The target was a RanBP2-type domain-containing protein from an unclassified Monosporascus, and the sequence used may be a single domain of it. The binding site combined several strands with neighboring loops.

Target sequence: MAEEPIRNATKHWACMGPVGDSRCQAGNDIADVRCRKCQKERGEGDEALANDAYGHKIGTFKTRDTVEYDYTAAGNQVNGGPQANGT

The binder was an antibody Fv with heavy (HC) and light (LC) chains.

Starting design: VH: QVQLQQSGPELVRPGVSVKISCKGSGYTFTKYHIHWVKQSHAESLEWIGVIDPEEGGTNYNQKFKDKATMTVDISSSTAYLELARLTSEDSAIYYCARLDFAPRSLDYWGQGTLVTVSS VL: DIVMTQTPKFLLVSAGDKVTITCKASQSVDTDLTWYQQKPGQSPKLLIYYASNRHAGVPDRFTGSGYGTDFTFTISTVQAEDLAVYFCQQSKNTPGTFGGGTKVEIK

This is the structural model for those sequences.
């Protein structure tokens, strides 16, 4: 899948930067380009999160401002909120 | 100091409705989802659903979709859970809790609201 | 719904003992598994997220591990203030189901 600009419905991202032998995994507002926990700038390998009930991964950042979205995630939908009822 | 302050206990008769409040403070209310959880016993927690205060979207556990209605009032930073047509099986402690997205975890909980349905 | 089977239901231990609690999921939840502590008369409190990450301010004696269906929570040297019910919750799918809880008492 080709990378694309961050979609308007993507409201959050997960920092996947290294912290010792593990990943940061802090959640961040999409408007914030620096992780609130480790201060790393958003970039390749960080995760774009759905605005659904639990913030499931819907894509992977390729740059600070571009994402490769996984259109098979979350039932073929990148949603803007938890309006999906799980049915 | 993040805080979720819930309304006080409710003692009601079967068939009425109640509306529980959950006021958030110490954080930007619209940046976190609010989840609601029912505790019937010390060892029985059930997820009711979630509301996004910013965009108003909801997702309900199918078990509660005809029982519970979640709303928010952004101007007062308050979430609400309304429980309809109460029966004795609805007697429980009801919690609101804030979801932190990346951890997918409820990082702060309200103190709980006891609902007692008695005949 | 994903069923979370939590064992044991009850532990009576001495201060300084190691406590081990397990949760088994009926299908994979990857690492979307959280541990909560609920002390008597209190609301639940977040301890461990993503199966193994301690929430801020959680003492080092609390650890978690696991992936997929089998998860373990450990208190390495239990202290009197650890008297509580402990719950796991999966957040892979809605509804986010909880384990049945483990009551830990200190003799």
């Amino acid at each position: 899948m080709a990378e694309e600009p961050i979609r308007n419905a993507t409201k959050h991202w997960a920092c996947m930067g290294p912290v010792g032998d593990s990943r940061c995994q802090a959640g961040n507002d999409i408007a914030d380009v620096r992780c609130r926990k480790c201060q790393k700038e958003r970039g390749e390998g960080d995760e774009a999160l759905a605005n659904d009930a639990y913030g499931h991964k819907i894509g992977t950042f390729k740059t600070r401002d571009t994402v490769e979205y996984d259109y098979t995630a979350a039932g073929n939908q990148v949603n803007g909120g938890p309006q999906a009822n799980g049915t | 100091q993040v805080q979720l302050q819930q309304s006080g206990p409710e003692l009601v008769r079967p068939g009425v409705s109640v509306k529980i409040s959950c006021k958030g403070s110490g954080y930007t209310f619209t940046k976190y989802h609010i989840h609601w959880v029912k505790q019937s016993h010390a060892e029985s927690l059930e997820w009711i659903g979630v509301i996004d205060p910013e965009e108003g979207g909801t997702n309900y556990n199918q078990k509660f979709k005809d029982k519970a209605t979640m709303t928010v009032d952004i101007s007062s930073s308050t979430a609400y859970l309304e429980l309809a047509r109460l029966t004795s099986e609805d007697s429980a402690i009801y919690y609101c809790a804030r979801l932190d997205f990346a951890p997918r975890s409820l990082d702060y909980w309200g103190q709980g609201t006891l609902v007692t349905v008695s005949s | 719904d994903i069923v979370m089977t939590q064992t044991p239901k009850f532990l009576l231990v001495s201060a300084g003992d190691k406590v081990t609690i397990t949760c088994k999921a009926s299908q994979s939840v990857d690492t979307d598994l959280t541990w909560y502590q609920q002390k008597p008369g209190q609301s639940p409190k977040l301890l461990i997220y993503y199966a193994s990450n301690r929430h801020a301010g959680v003492p080092d004696r609390f650890t978690g591990s696991g992936y997929g269906t089998d998860f373990t929570f450990t208190i390495s040297t239990v202290q009197a203030e650890d008297l509580a019910v402990y719950f796991c919750q999966q957040s892979k799918n809605t509804p986010g189901t909880f384990g049945g809880g483990t009551k830990v008492e200190i003799k």

Residues labeled HC or LC belong to the antibody and all others to the target; numbering is sequential along each chain rather than by an antibody scheme. The site included strand residues His12 and Gln25 to Gly27, and the loop from Ala50 to His56. Every structure and binding outcome here was computed, not measured. Each mutant was made from and compared with the working design, the best one up to that point.

## Mutant 1

HC His35Trp/HC Phe101Gln/LC Ser91Leu altered three contact residues. HC His35 and LC Ser91 lay against Tyr54, the histidine also hydrogen-bonding to the Ala53 backbone, while HC Phe101 rested on His12 and Gly55. Predicted affinity fell sharply, and no reliable complex emerged. The larger side chains may have crowded Tyr54, although losing the phenyl ring could also have mattered.

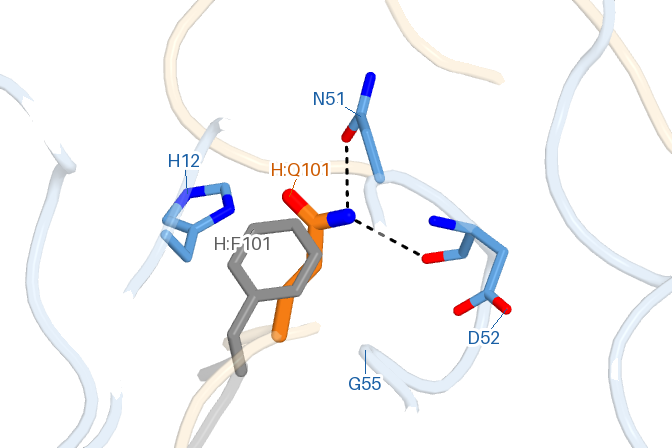
HC Phe101Gln near His12, Asn51, Asp52 and Gly55, with the old side chain gray, the new one orange and target residues blue. Throughout, dashed lines are the polar contacts of just the one model drawn; some don't hold up in repeat predictions, and the text doesn't count them.

## Mutant 2

In HC Lys31Pro/HC Val50Ile/LC Pro95Thr, the original residues had formed a salt bridge to Asp29, contacted Ala53 and Pro82, and grazed Tyr54, respectively. Predicted affinity fell. The binding mode was uncertain, but proline could not have kept the salt bridge, and both proline exchanges may have altered loop shape.

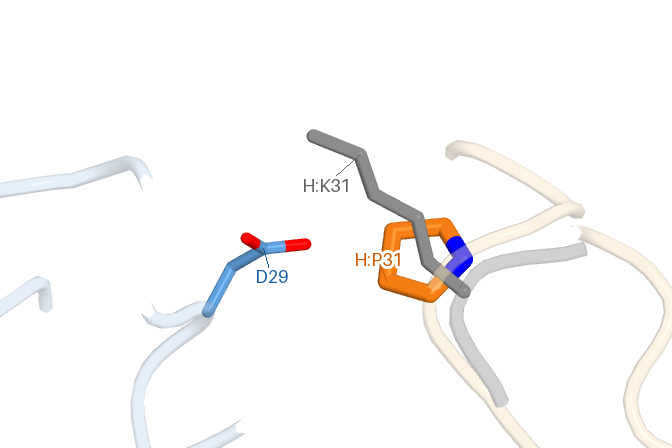
HC Lys31Pro with Asp29.

## Mutant 3

HC His33Lys/HC Thr58Ala replaced a histidine that hydrogen-bonded to Asn51 and the Asp52 backbone and leaned on Asn51 and Pro82, plus a threonine that skimmed Pro82 and Gln83. Predicted affinity barely moved. Lysine, also a hydrogen-bond donor, kept both bonds, and HC Ala58 made no lasting contact. The HC Asp52 bond to Asn51 and the HC Glu55 salt bridge to Lys11 disappeared at little apparent cost.

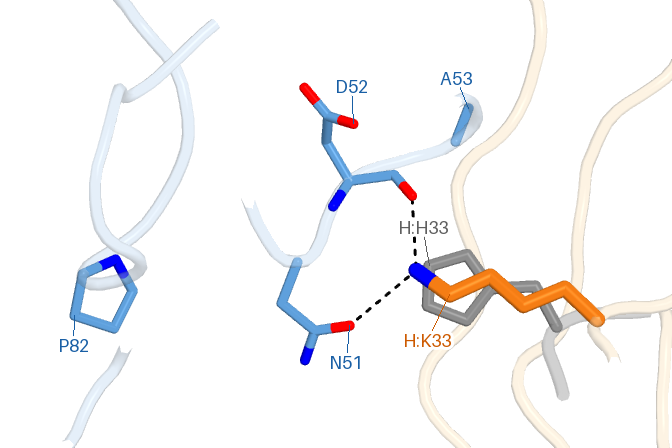
HC His33Lys among Asn51, Asp52, Ala53 and Pro82.

## Mutant 4

HC Gly57Asp/LC Asn53Asp/LC Thr94Asn changed a glycine at the edge of Pro82 and Gln83, an asparagine hydrogen-bonded to Gln25, and a threonine against Tyr54. Predicted affinity held level. HC Asp57 had no stable partner, and the LC replacements only brushed the target, suggesting that the original contacts contributed little.

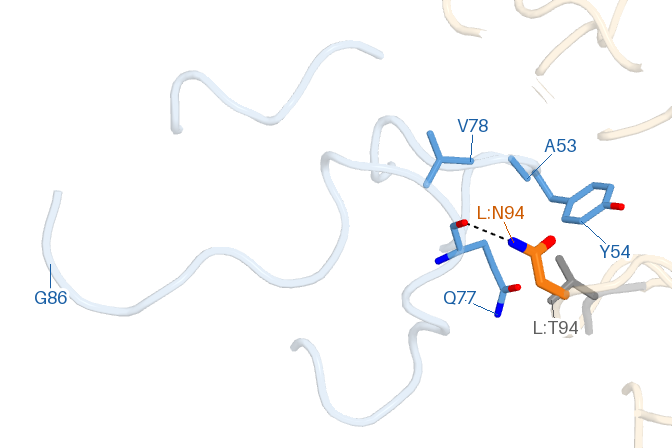
LC Thr94Asn near Ala53, Tyr54 and Gln77.

## Mutant 5

LC Ser91Ala/LC Thr94Asn involved two CDR-L3 neighbors of Tyr54; the serine also bonded to His56 through its own backbone. Predicted affinity dropped, and the antibody could not be placed with confidence. Because LC Thr94Asn had been tolerated in mutant 4, loss of the serine hydroxyl was the likelier cause.

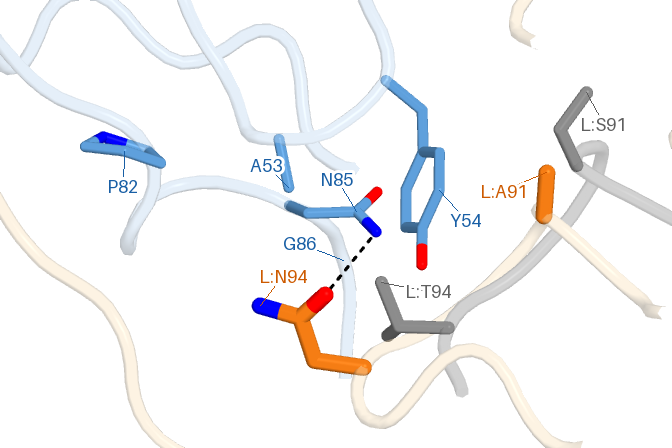
LC Thr94Asn and LC Ser91Ala with Ala53, Tyr54 and Pro82.

## Mutant 6

LC Tyr50Asp/LC Thr94Arg put charges in place of a ring lying on Gln25 and the threonine beside Tyr54. The result was a fall in predicted affinity, without a dependable model of the complex. Aspartate offered less surface to Gln25, and arginine may have been too bulky beside Tyr54.

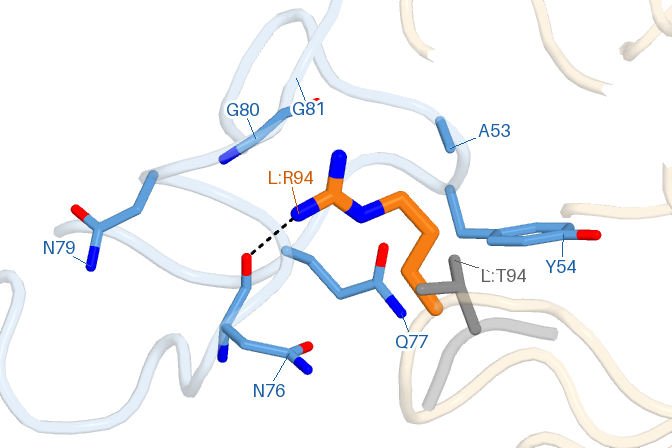
LC Thr94Arg near Ala53, Tyr54, Asn76 and Gln77.

## Mutant 7

HC His33Lys/LC Asn53Glu exchanged the histidine bonded to Asn51 and Asp52 and the asparagine bonded to Gln25. Predicted affinity was essentially unchanged. In a shifted orientation, HC Lys33 bonded to and lay along both Asn51 and Asp52, apparently standing in for histidine. LC Glu53 only grazed Lys37, despite their opposite charges.

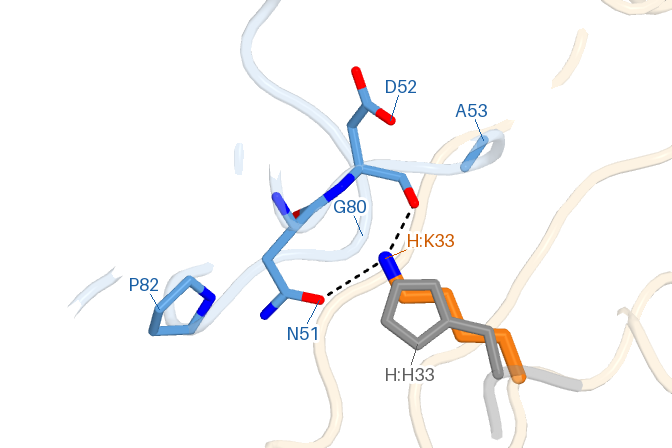
HC His33Lys with Asn51, Asp52, Ala53 and Pro82.

## Mutant 8

HC His33Ala/HC Gly57Glu/HC Thr58Ala combined replacement of the same histidine with changes to two CDR-H2 residues at the fringe of Pro82 and Gln83. Predicted affinity declined, and the pose was unresolved. Similar changes at HC positions 57 and 58 had been tolerated, so the likely cause was alanine's short reach toward Asn51 and Asp52.

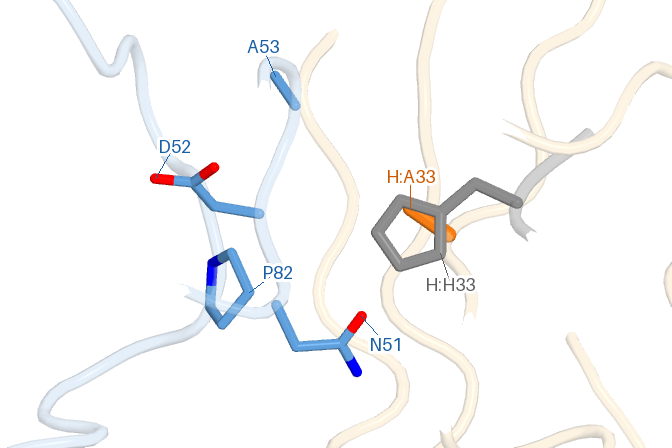
HC His33Ala facing Asn51, Asp52, Ala53 and Pro82.

## Mutant 9

HC His33Lys/HC Leu99Phe changed the histidine at Asn51 and Asp52 along with a CDR-H3 leucine that contacted Tyr54. Predicted affinity rose, and this mutant became the working design.

HC Phe99 covered both Ala53 and Tyr54, while HC Lys33 bonded to Asn51 and lay against Asp52. HC Ala102 gained a backbone hydrogen bond with Gly27 and contact with Arg36, whereas the HC Asp52 and HC Glu55 interactions were lost as in mutant 3. Since the lysine had appeared in two neutral mutants, the broader aromatic surface probably supplied the gain.

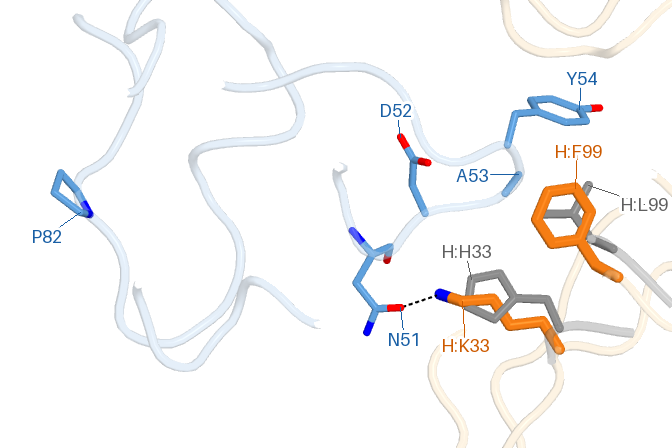
HC His33Lys and HC Leu99Phe with Asn51, Asp52, Ala53 and Tyr54.

## Mutant 10

HC Phe99Leu/HC Phe101Arg/HC Arg104His reworked CDR-H3. HC Phe99 had covered Ala53 and Tyr54, HC Phe101 had met His12, Gly27 and Gly55, and HC Arg104 had contacted Leu49 and bonded to the Gly55 backbone. Predicted affinity fell steeply.

The antibody shifted, HC Leu99 no longer reached Ala53, and HC His104 kept the Gly55 bond but left Leu49. HC Arg101 formed a salt bridge with Asp29 yet sat near the like-charged Arg36. The HC Ala102 bond to Gly27 also vanished. Repulsion and poorer packing plausibly outweighed the new contacts.

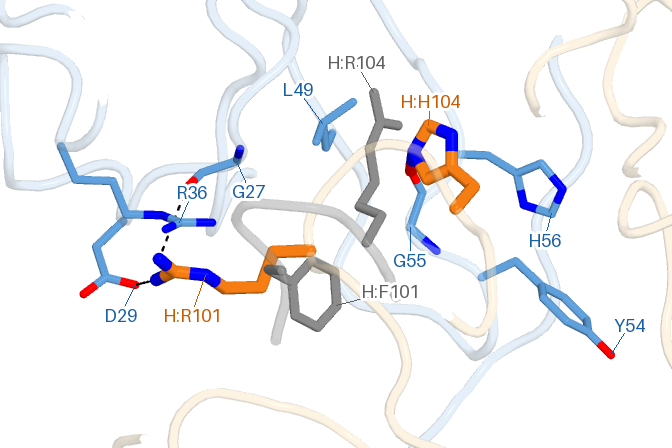
HC Phe101Arg and HC Arg104His with Gly27, Asp29, Arg36, Leu49 and Gly55.

## Mutant 11

Of the residues replaced in HC Ala102Phe/HC Pro103Gly/LC Asp32Phe, only the alanine had engaged the target steadily, at Gly27 and Arg36. Predicted affinity rose markedly, and all three replacements entered the working design.

With the antibody repositioned, HC Phe102 lay against Ala26 and Lys37 and kept the backbone bond to Gly27. LC Asn53 gained a hydrogen bond to Lys37, and LC Thr94 contacted Tyr54 again. A phenyl ring would suit the alanine methyl and the lysine's hydrocarbon stem. HC Gly103 and LC Phe32 made no persistent contacts but may have helped indirectly.

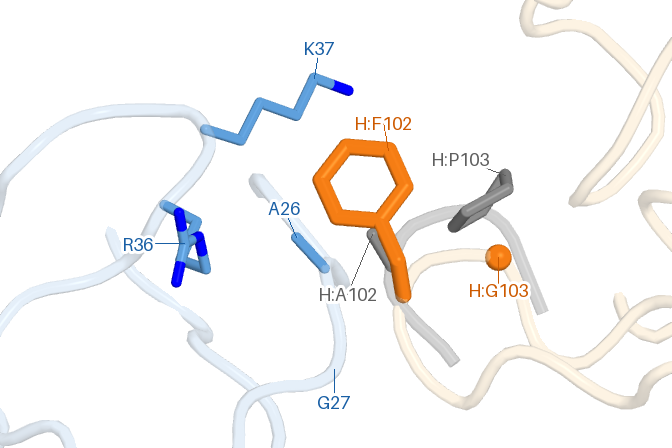
HC Ala102Phe and HC Pro103Gly with Ala26, Gly27, Arg36 and Lys37.

## Mutant 12

HC Asp52Arg/HC Phe101Asn replaced an aspartate that now only skimmed Asn51 and the ring on His12 and Gly55. Predicted affinity went down. In an altered pose, HC Arg52 bonded to the Asn51 backbone, and HC Lys33 switched its bond from Asn51 to the Asp52 backbone. HC Asn101 still met His12 and Gly27 but lost Gly55, and this reduced coverage may have contributed.

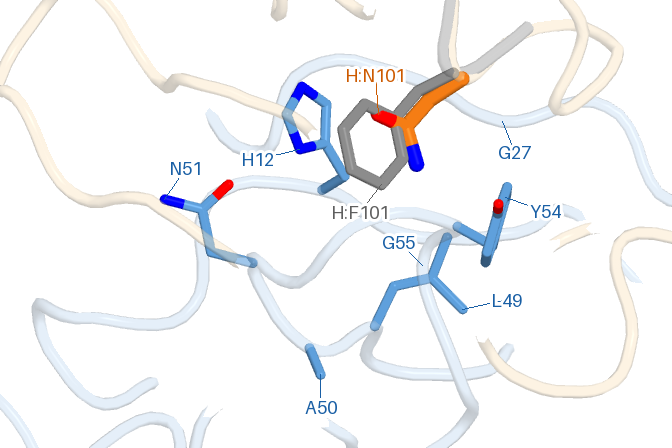
HC Phe101Asn near His12, Gly27 and Gly55.

## Mutant 13

HC Lys33Phe/LC Asn93Lys exchanged the lysine that bonded to Asn51 and lay along Asp52, and an asparagine marginally near Tyr54 and His56. Predicted affinity stayed about the same. HC Phe33 contacted Asn51, Asp52 and Pro82, while LC Lys93 remained peripheral. Packing seemed able to substitute for hydrogen bonding at HC position 33.

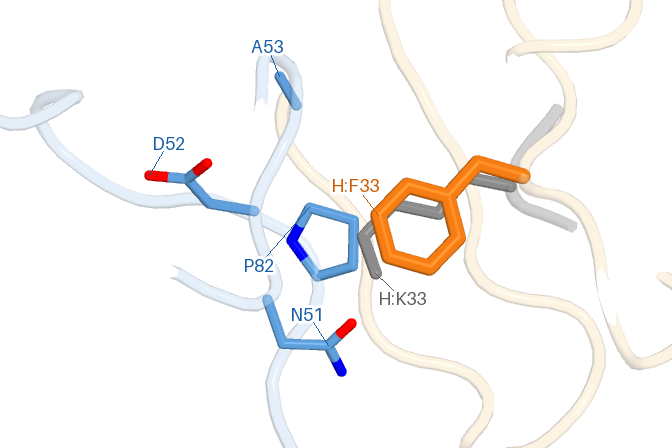
HC Lys33Phe with Asn51, Asp52, Ala53 and Pro82.

## Mutant 14

HC His35Trp/HC Phe101Thr/HC Phe102Gln changed the histidine at Ala53 and Tyr54 and the adjacent rings covering His12, Gly55, Ala26 and Lys37. A large fall in predicted affinity followed, and no trustworthy pose was found. Crowding by tryptophan, loss of aromatic surface, or both could have been responsible.

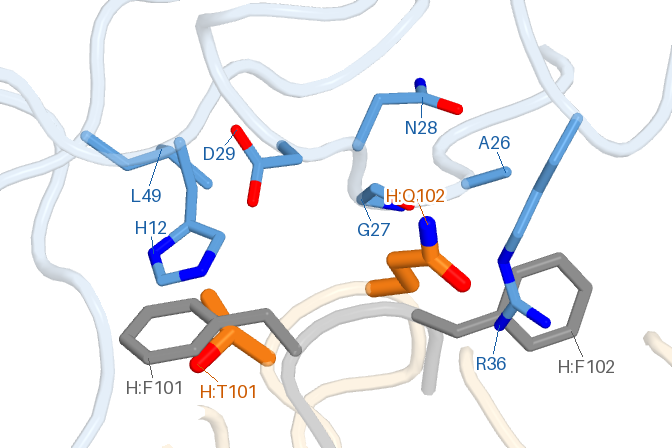
HC Phe102Gln and HC Phe101Thr with His12, Ala26, Gly27 and Arg36.

## Mutant 15

HC Phe101Tyr/HC Arg104Asn/LC Ser91Asp altered the ring on His12 and Gly55, the arginine spanning Leu49, Tyr54 and Gly55, and the serine beside Tyr54. Predicted affinity dropped substantially, leaving the binding geometry undetermined. An added hydroxyl, a shortened side chain and a charge beside Tyr54 were all possible causes.

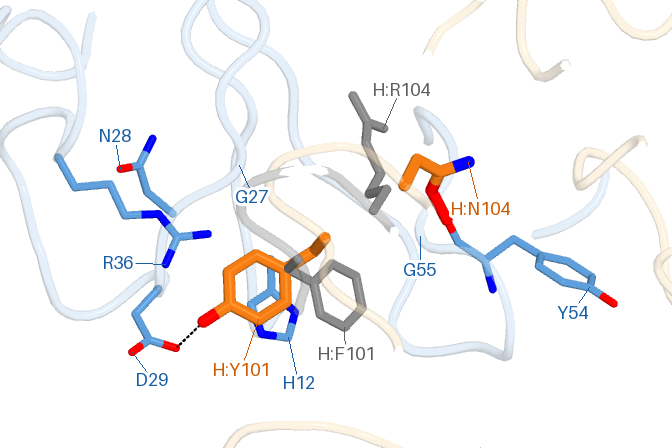
HC Phe101Tyr and HC Arg104Asn near His12, Gly27, Tyr54 and Gly55.

## Mutant 16

HC Phe102Ala/LC Asn53Asp removed the ring on Ala26 and Lys37 and the amide hydrogen-bonded to Lys37. Predicted affinity fell. The pose shifted, and HC Ala102 kept the Gly27 bond but contacted Arg36 instead. LC Asp53 formed a salt bridge with Lys37, which apparently did not compensate for the missing ring.

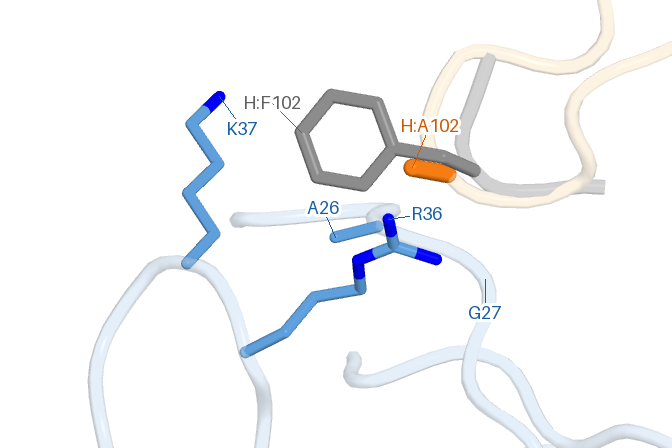
HC Phe102Ala with Ala26, Gly27, Arg36 and Lys37.

## Final design and target preferences

Mutant 11 was the best design overall. It carried HC His33Lys/HC Leu99Phe/HC Ala102Phe/HC Pro103Gly/LC Asp32Phe, with a confidently modeled interface and a predicted affinity far above that of the starting design.

Final design: VH: QVQLQQSGPELVRPGVSVKISCKGSGYTFTKYKIHWVKQSHAESLEWIGVIDPEEGGTNYNQKFKDKATMTVDISSSTAYLELARLTSEDSAIYYCARFDFFGRSLDYWGQGTLVTVSS VL: DIVMTQTPKFLLVSAGDKVTITCKASQSVDTFLTWYQQKPGQSPKLLIYYASNRHAGVPDRFTGSGYGTDFTFTISTVQAEDLAVYFCQQSKNTPGTFGGGTKVEIK

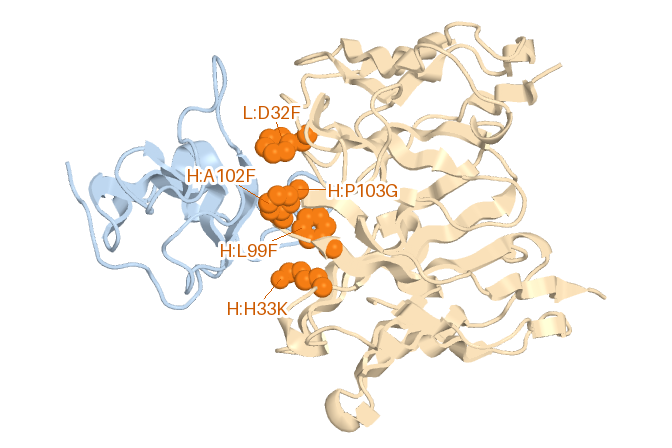
The final complex, with the target pale blue, the binder pale orange and side chains that differ from the start as orange spheres.

The predictions favored an aromatic CDR-H3: HC Phe99 on Ala53 and Tyr54, HC Phe101 on His12 and Gly55, and HC Phe102 on Ala26 and Lys37, with the latter two backbone-bonded to Gly27. Around Tyr54, they favored keeping the long HC Arg104, the hydrogen-bonding HC His35 and the small, polar LC Ser91. HC position 33 accepted histidine, lysine or phenylalanine, suggesting that reach mattered more than charge. HC Lys31 at Asp29 and LC Tyr50 on Gln25 also appeared worth retaining.

Predicted affinity fell in mutants that added bulk at HC position 35 or LC position 91, shortened HC position 33 to alanine, or replaced any of the three CDR-H3 phenylalanines, even when a new salt bridge formed. Because every mutant combined replacements, these preferences for individual positions remained inferences.